# Reading the interface of a minibinder against Nocardia phenolic acid decarboxylase

The starting design was a 73-residue minibinder, modelled with its C-terminal tail tucked among the strands of its target, phenolic acid decarboxylase from Nocardia.

Target sequence: MVTSQFATQLPQDNQDLSGLLGQHLIYTYSNGWRYELYIKNSNHVEYRVHASVKDVNPLAGRWVKDQKAVIARLGNGMYSIAWNEPTGTCVNLVMDTEQRWVHFTGFLAKWVSDHPELTVVFQNEHLAEIQALRDAGPIAPQVQADLFGTISFAEYSGTDNEQVIASPPGDVPDGFLDRTN

Starting binder: SKEKLYVLIYPPSPRYLDQLKDIILEYLKDKISKEKYEELKSRLEKAKNIEDIVDVLYDIFGEDVVIVFYPMG

In that tail, binder Y70 hydrogen-bonded to target E85, T87 and T89, and the backbone of binder G73 to target Y27 and Y29. Binder I9, P11, I50 and F69 surrounded target W33. Binder R15 and D55 formed salt bridges with target D146 and K54, respectively.

All structures and outcomes here are computed predictions, with nothing measured at the bench. Each mutant was compared with the baseline, meaning the best design up to that point, and substitutions always refer to the binder.

## 1. Y27F and Y70F

Binder Y27, in the first helix, lay against target D114 and P116, while Y70 made its hydrogen bonds from the tail. In the Y27F/Y70F mutant, predicted recognition of the target was intact, and the baseline stayed. F70 lost those bonds but rested against target T87, T89, L108 and V112, suggesting that the hydroxyl was dispensable.

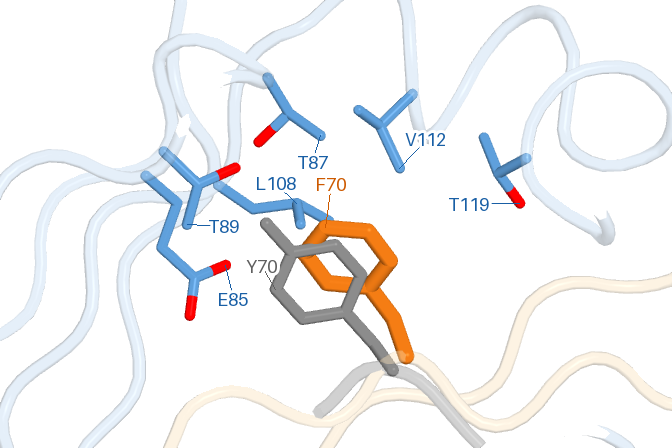
Y70F among target E85, T87, T89 and L108, with the old side chain gray, the new one orange and target residues blue. These views use one predicted model apiece and draw its polar contacts as dashes; only those that persist from model to model count as bonds in the text.

## 2. I23Q

Binder I23, also in the first helix, touched target V143. Carrying I23Q, the design was expected to bind no differently from the baseline and was set aside. The glutamine only grazed target S113 and V143, so this hydrophobic contact probably contributed little.

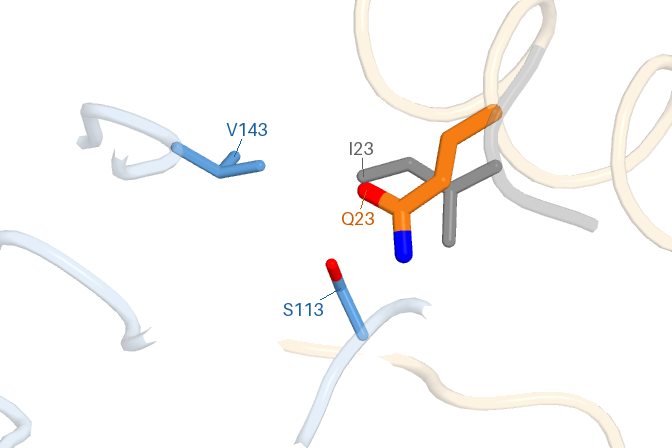
I23Q with target S113 and V143.

## 3. Y58K and V68R

Binder Y58, in the third helix, leaned on target K54 and V56, and V68, in the second strand, on target P116 and V120. Together, Y58K and V68R tended to leave modelled binding alone and were not kept. K58 skimmed target V56, while R68 met target P116 and F122. Arginine's long aliphatic stem may have stood in for valine.

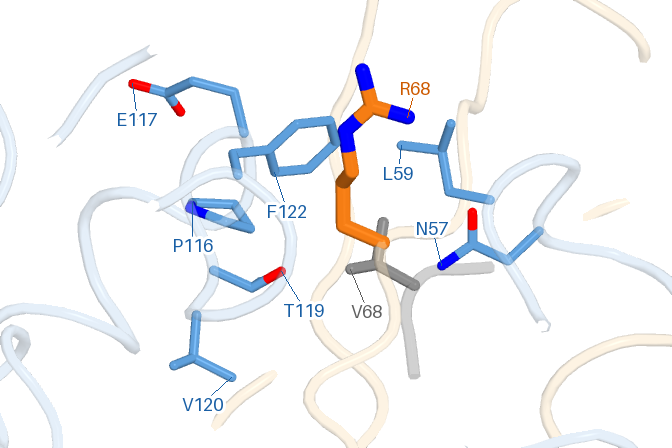
V68R with target P116, V120 and F122.

## 4. I50M

Binder I50 sat in the third helix against target W33. Computationally, the I50M mutant bound comparably to the baseline, which was retained. Methionine reached target N31 as well as W33, but binder I9 lost touch with W33, possibly an even trade.

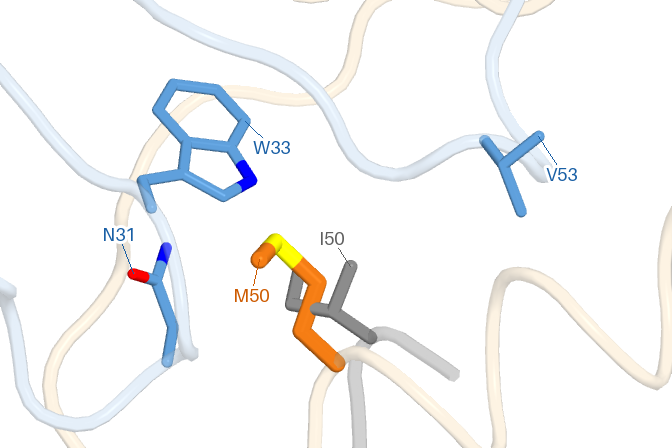
I50M with target N31, W33 and V53.

## 5. E51H

Binder E51, next along that helix, only brushed target V53. E51H did not move predicted binding, so glutamate stayed. Histidine settled against target K54, and binder I50 picked up target V53, but these contacts apparently added little.

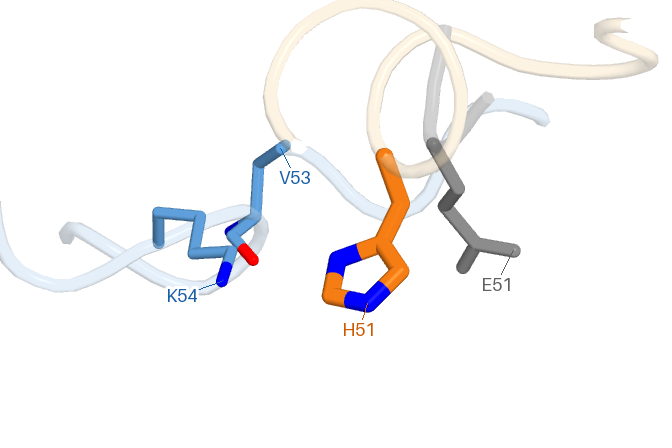
E51H with target V53 and K54.

## 6. Y27F and Y70W

Binder Y27 still adjoined target D114 and P116, and Y70, besides hydrogen-bonding, nestled against target T89, L108 and V112. With Y27F and Y70W, modelled recognition was preserved, and the baseline did not change. F27 kept the tyrosine's partners, whereas W70 retained only target L108. As with phenylalanine, position 70 seemed to tolerate another aromatic ring without the polar contacts.

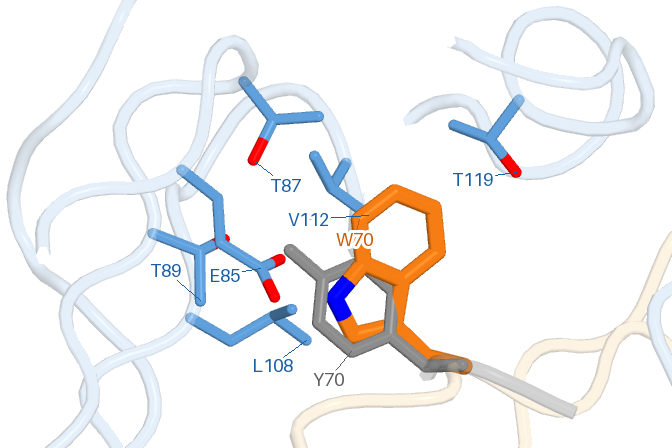
Y70W with target E85, T87, T89, L108 and V112.

## 7. L8S and P11M

Binder L8, in the first strand, contacted target P116, and P11, in the following loop, contacted target W33 and L147. Carrying L8S and P11M, the binder was predicted to be about as strong as the baseline, and neither was adopted. Serine hardly reached the target, while methionine added target Y29 and Y35. A loss may have offset a gain, or both changes may have been neutral.

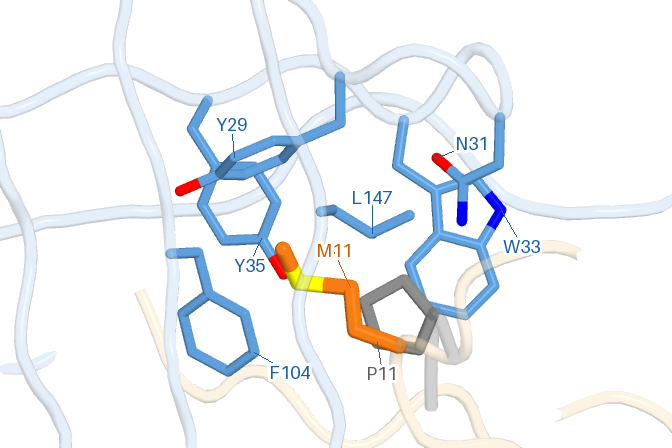
P11M with target Y29, W33, Y35 and L147.

## 8. P12V, Y27H and K31R

Binder loop residue P12 lay at the fringe of target A145, D146 and L147, Y27 touched target D114 and P116, and K31, in another loop, had no consistent partner. Combined, P12V, Y27H and K31R improved computed binding and became the baseline.

V12 remained peripheral, H27 kept only target P116, and R31 found no lasting contact. Elsewhere, binder L8 gained target V112 and P11 gained target F104, but both had also done so in the neutral I23Q mutant. The contacts did not explain this result or single out a substitution.

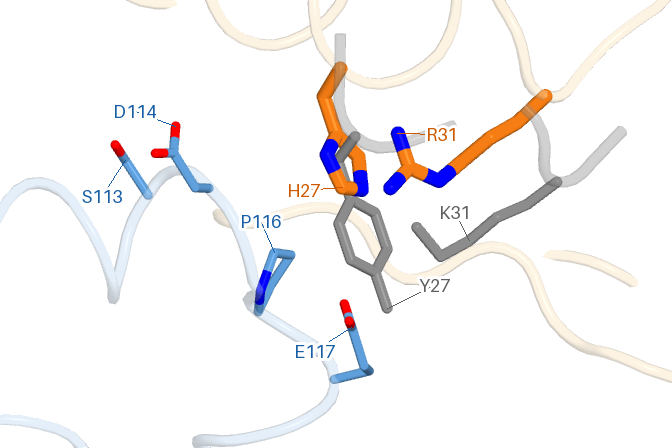
Y27H and K31R, with target S113, D114, P116 and E117.

## 9. Y6R

In the new baseline, binder Y6 on the first strand covered target P116, E117 and V120. Computationally, Y6R bound less favorably and was dropped. Arginine touched only target E117, without forming a salt bridge. The ring's broad face probably suited the nonpolar proline and valine better than a flexible, charged side chain did, even with an acid nearby.

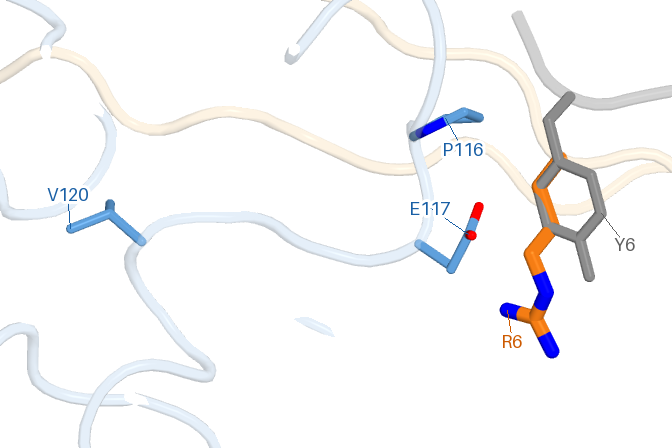
Y6R with target P116, E117 and V120.

## 10. I50S and F69I

Binder I50 now touched target V53. F69, on the second strand, lay against target W33 and N57, with a backbone hydrogen bond to the latter. The I50S/F69I pair improved predicted binding and was carried forward.

S50 contacted target W33, and I69 stayed against W33 and N57, though without the backbone bond. Binder E51 acquired a hydrogen bond to target W33. The smaller side chains may have let the binder settle differently around the tryptophan, but neither was tested alone.

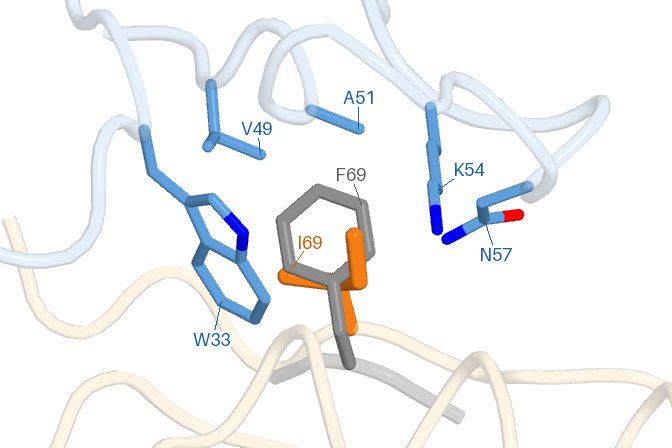
F69I with target W33, V49 and N57.

## 11. V12P, Y16N and I69F

Binder V12 was marginal to the interface, loop residue Y16 rested on target Q144 and A145, and I69 on target W33 and N57. In the V12P/Y16N/I69F mutant, predicted recognition was poorer, and the baseline held.

N16 scarcely reached target Q144. F69 added target D55, but binder S50 and E51 both lost target W33. This fitted the idea that a bulky residue at 69 disturbed that site, although the other substitutions could have shared the blame.

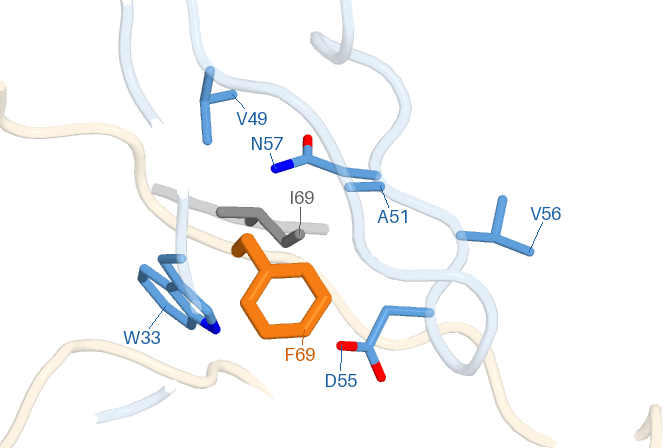
I69F with target W33, D55 and N57.

## 12. Y16L and Q19I

Binder Y16 lay along target Q144 and A145, and Q19, in the first helix, hydrogen-bonded to the backbone of Q144. Carrying Y16L and Q19I, the design was expected to bind much like the baseline and was not kept. Leucine preserved the tyrosine's contacts, while I19 gave up the hydrogen bond and just grazed target V143. Neither the ring nor that bond appeared essential.

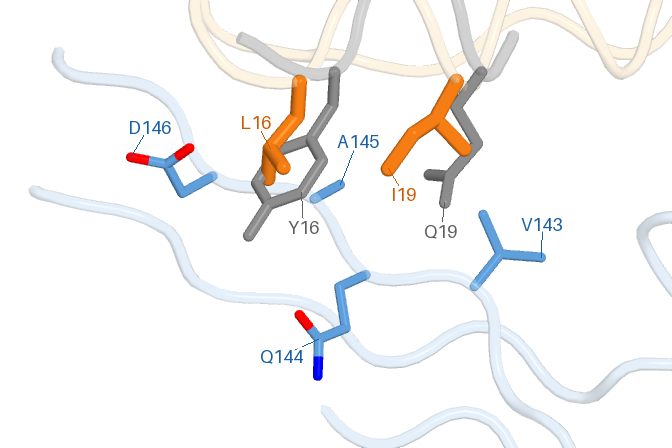
Y16L and Q19I with target V143, Q144, A145 and D146.

## 13. Q19Y and E51Y

Binder Q19 still bonded to the backbone of target Q144, and E51 both touched and hydrogen-bonded to target W33. Together, Q19Y and E51Y worsened modelled binding and were discarded. Y19 made only glancing contact with Q144, and Y51 bonded to the backbone of target N31 in place of W33. Since Q19 had just proved replaceable, position 51 was the likelier cause, though tyrosine at 19 could have carried its own cost.

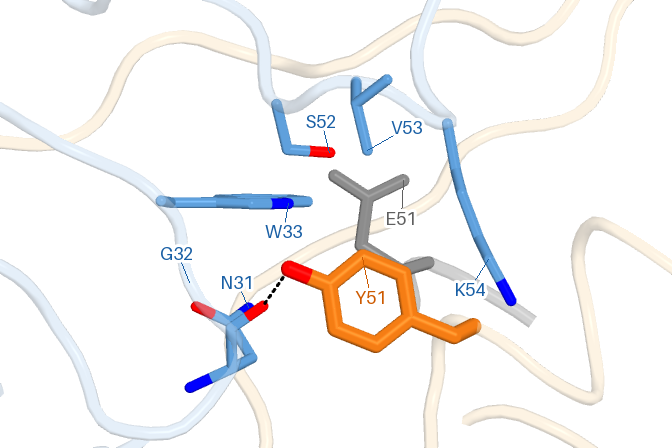
E51Y with target N31, W33, V53 and K54.

## 14. I9L

Binder I9, in the first strand, sat against target W33. Computationally, I9L bound more favorably than the baseline and replaced it. Leucine kept the same partner, while binder P11 gained target Y29 and Y35, and Y70 lost some packing against target T87 and L108. Moving the side chain's branch point away from the backbone may have helped the neighboring loop fit this aromatic patch.

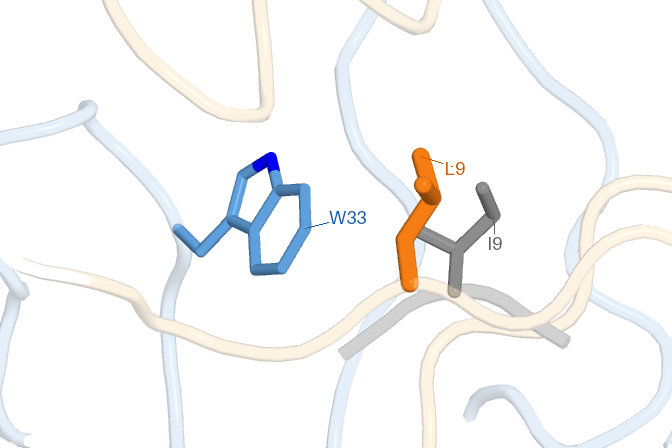
I9L with target W33.

## 15. Y16D and Y58L

Binder Y16 now spanned target Q144, A145 and D146, and Y58 touched target K54. The Y16D/Y58L pair did not shift predicted binding, so the baseline stayed. D16 put a negative charge near target D146, and binder S13 lost some of its hold on that residue. L58 met target V56. A benefit from leucine might have masked charge repulsion, but the pair could not establish that.

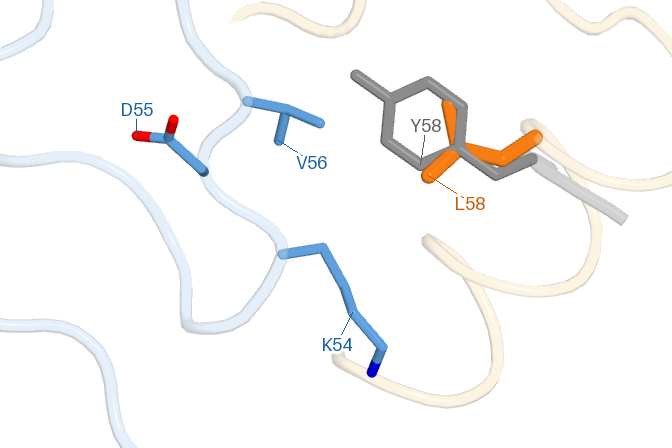
Y58L with target K54, D55 and V56.

## 16. D55E and Y58L

Binder D55, in the third helix, formed a salt bridge with target K54, which Y58 also touched. In the D55E/Y58L mutant, predicted recognition was better, and both substitutions were kept.

E55 lay against target K54 without the salt bridge, and L58 contacted target K54 and V56. Binder E51 gained hydrogen bonds to the backbone of target V53 and K54. A closer fit between the helix and this target loop plausibly outweighed the lost ion pair, though neither substitution could be credited alone.

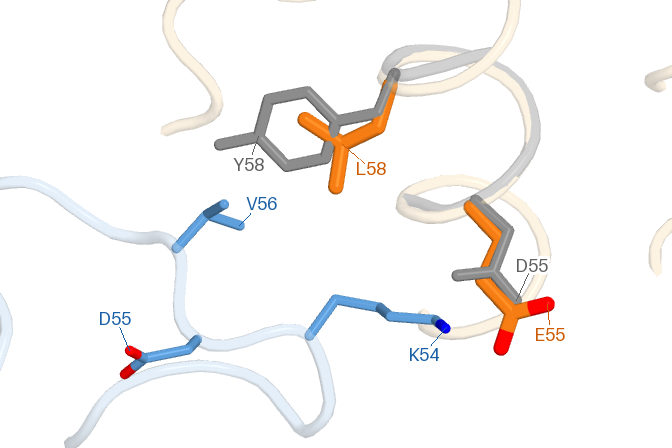
D55E and Y58L with target K54, D55 and V56.

## 17. E51D and I69F

Binder E51 now hydrogen-bonded to target W33 and the backbone of V53 and K54. Binder I69 fitted among target W33, V49, S52 and N57, with a backbone bond to N57. Carrying E51D and I69F, the design was predicted to bind far more weakly than the baseline and was rejected.

D51 lost those hydrogen bonds and merely brushed target N31, probably because aspartate, one methylene shorter, could not reach. F69 lost target V49, S52 and the backbone bond. Binder E55 and L58 also shed contacts with the target loop. Either substitution, or both, could have driven the large drop.

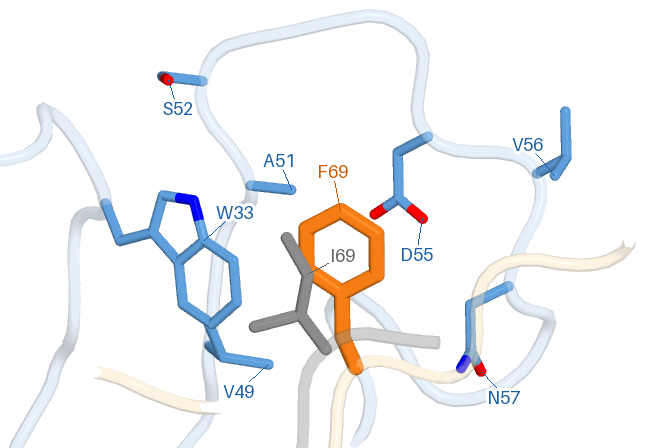
I69F with target W33, V49, S52 and N57.

## The best design and what the predictions favor

Mutant 16 was the best overall, carrying I9L, P12V, Y27H, K31R, I50S, D55E, Y58L and F69I. It was predicted to bind far better than the start, with a confidently modelled interface.

Final binder: SKEKLYVLLYPVSPRYLDQLKDIILEHLKDRISKEKYEELKSRLEKAKNSEDIVEVLLDIFGEDVVIVIYPMG

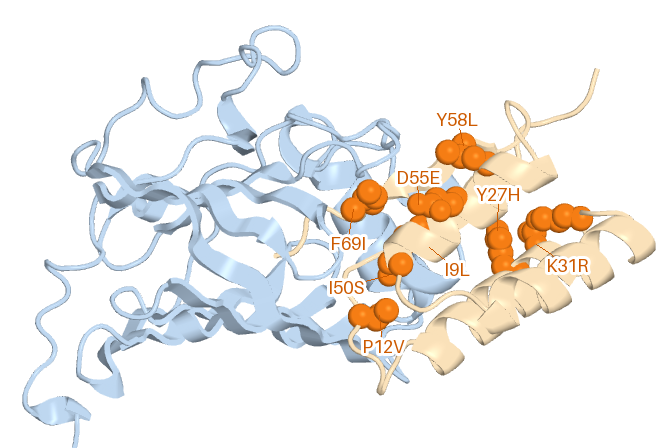
The whole final complex, with the target pale blue, the binder pale orange and side chains that differ from the start as orange spheres.

The predictions favored moderately sized or small binder side chains around target W33: leucine at 9, the only gain isolated to a single substitution, and isoleucine at 69 paired with serine at 50. Along the target's V53 to V56 loop, they favored glutamate at 51 for its hydrogen-bonding reach, with glutamate at 55 and leucine at 58. Tyrosine at 6 suited the surface around target P116.

Binder S13 and R15 supplied polar partners for target D146, and the tail sat among the target's strands, where position 70 accepted tyrosine, phenylalanine or tryptophan. Binder positions 16, 19 and 23 tolerated some change.

The predictions argued against arginine at 6 and, with the caveat that these came alongside other substitutions, against restoring phenylalanine at 69 or putting aspartate or tyrosine at 51 once the glutamate's hydrogen bonds had formed.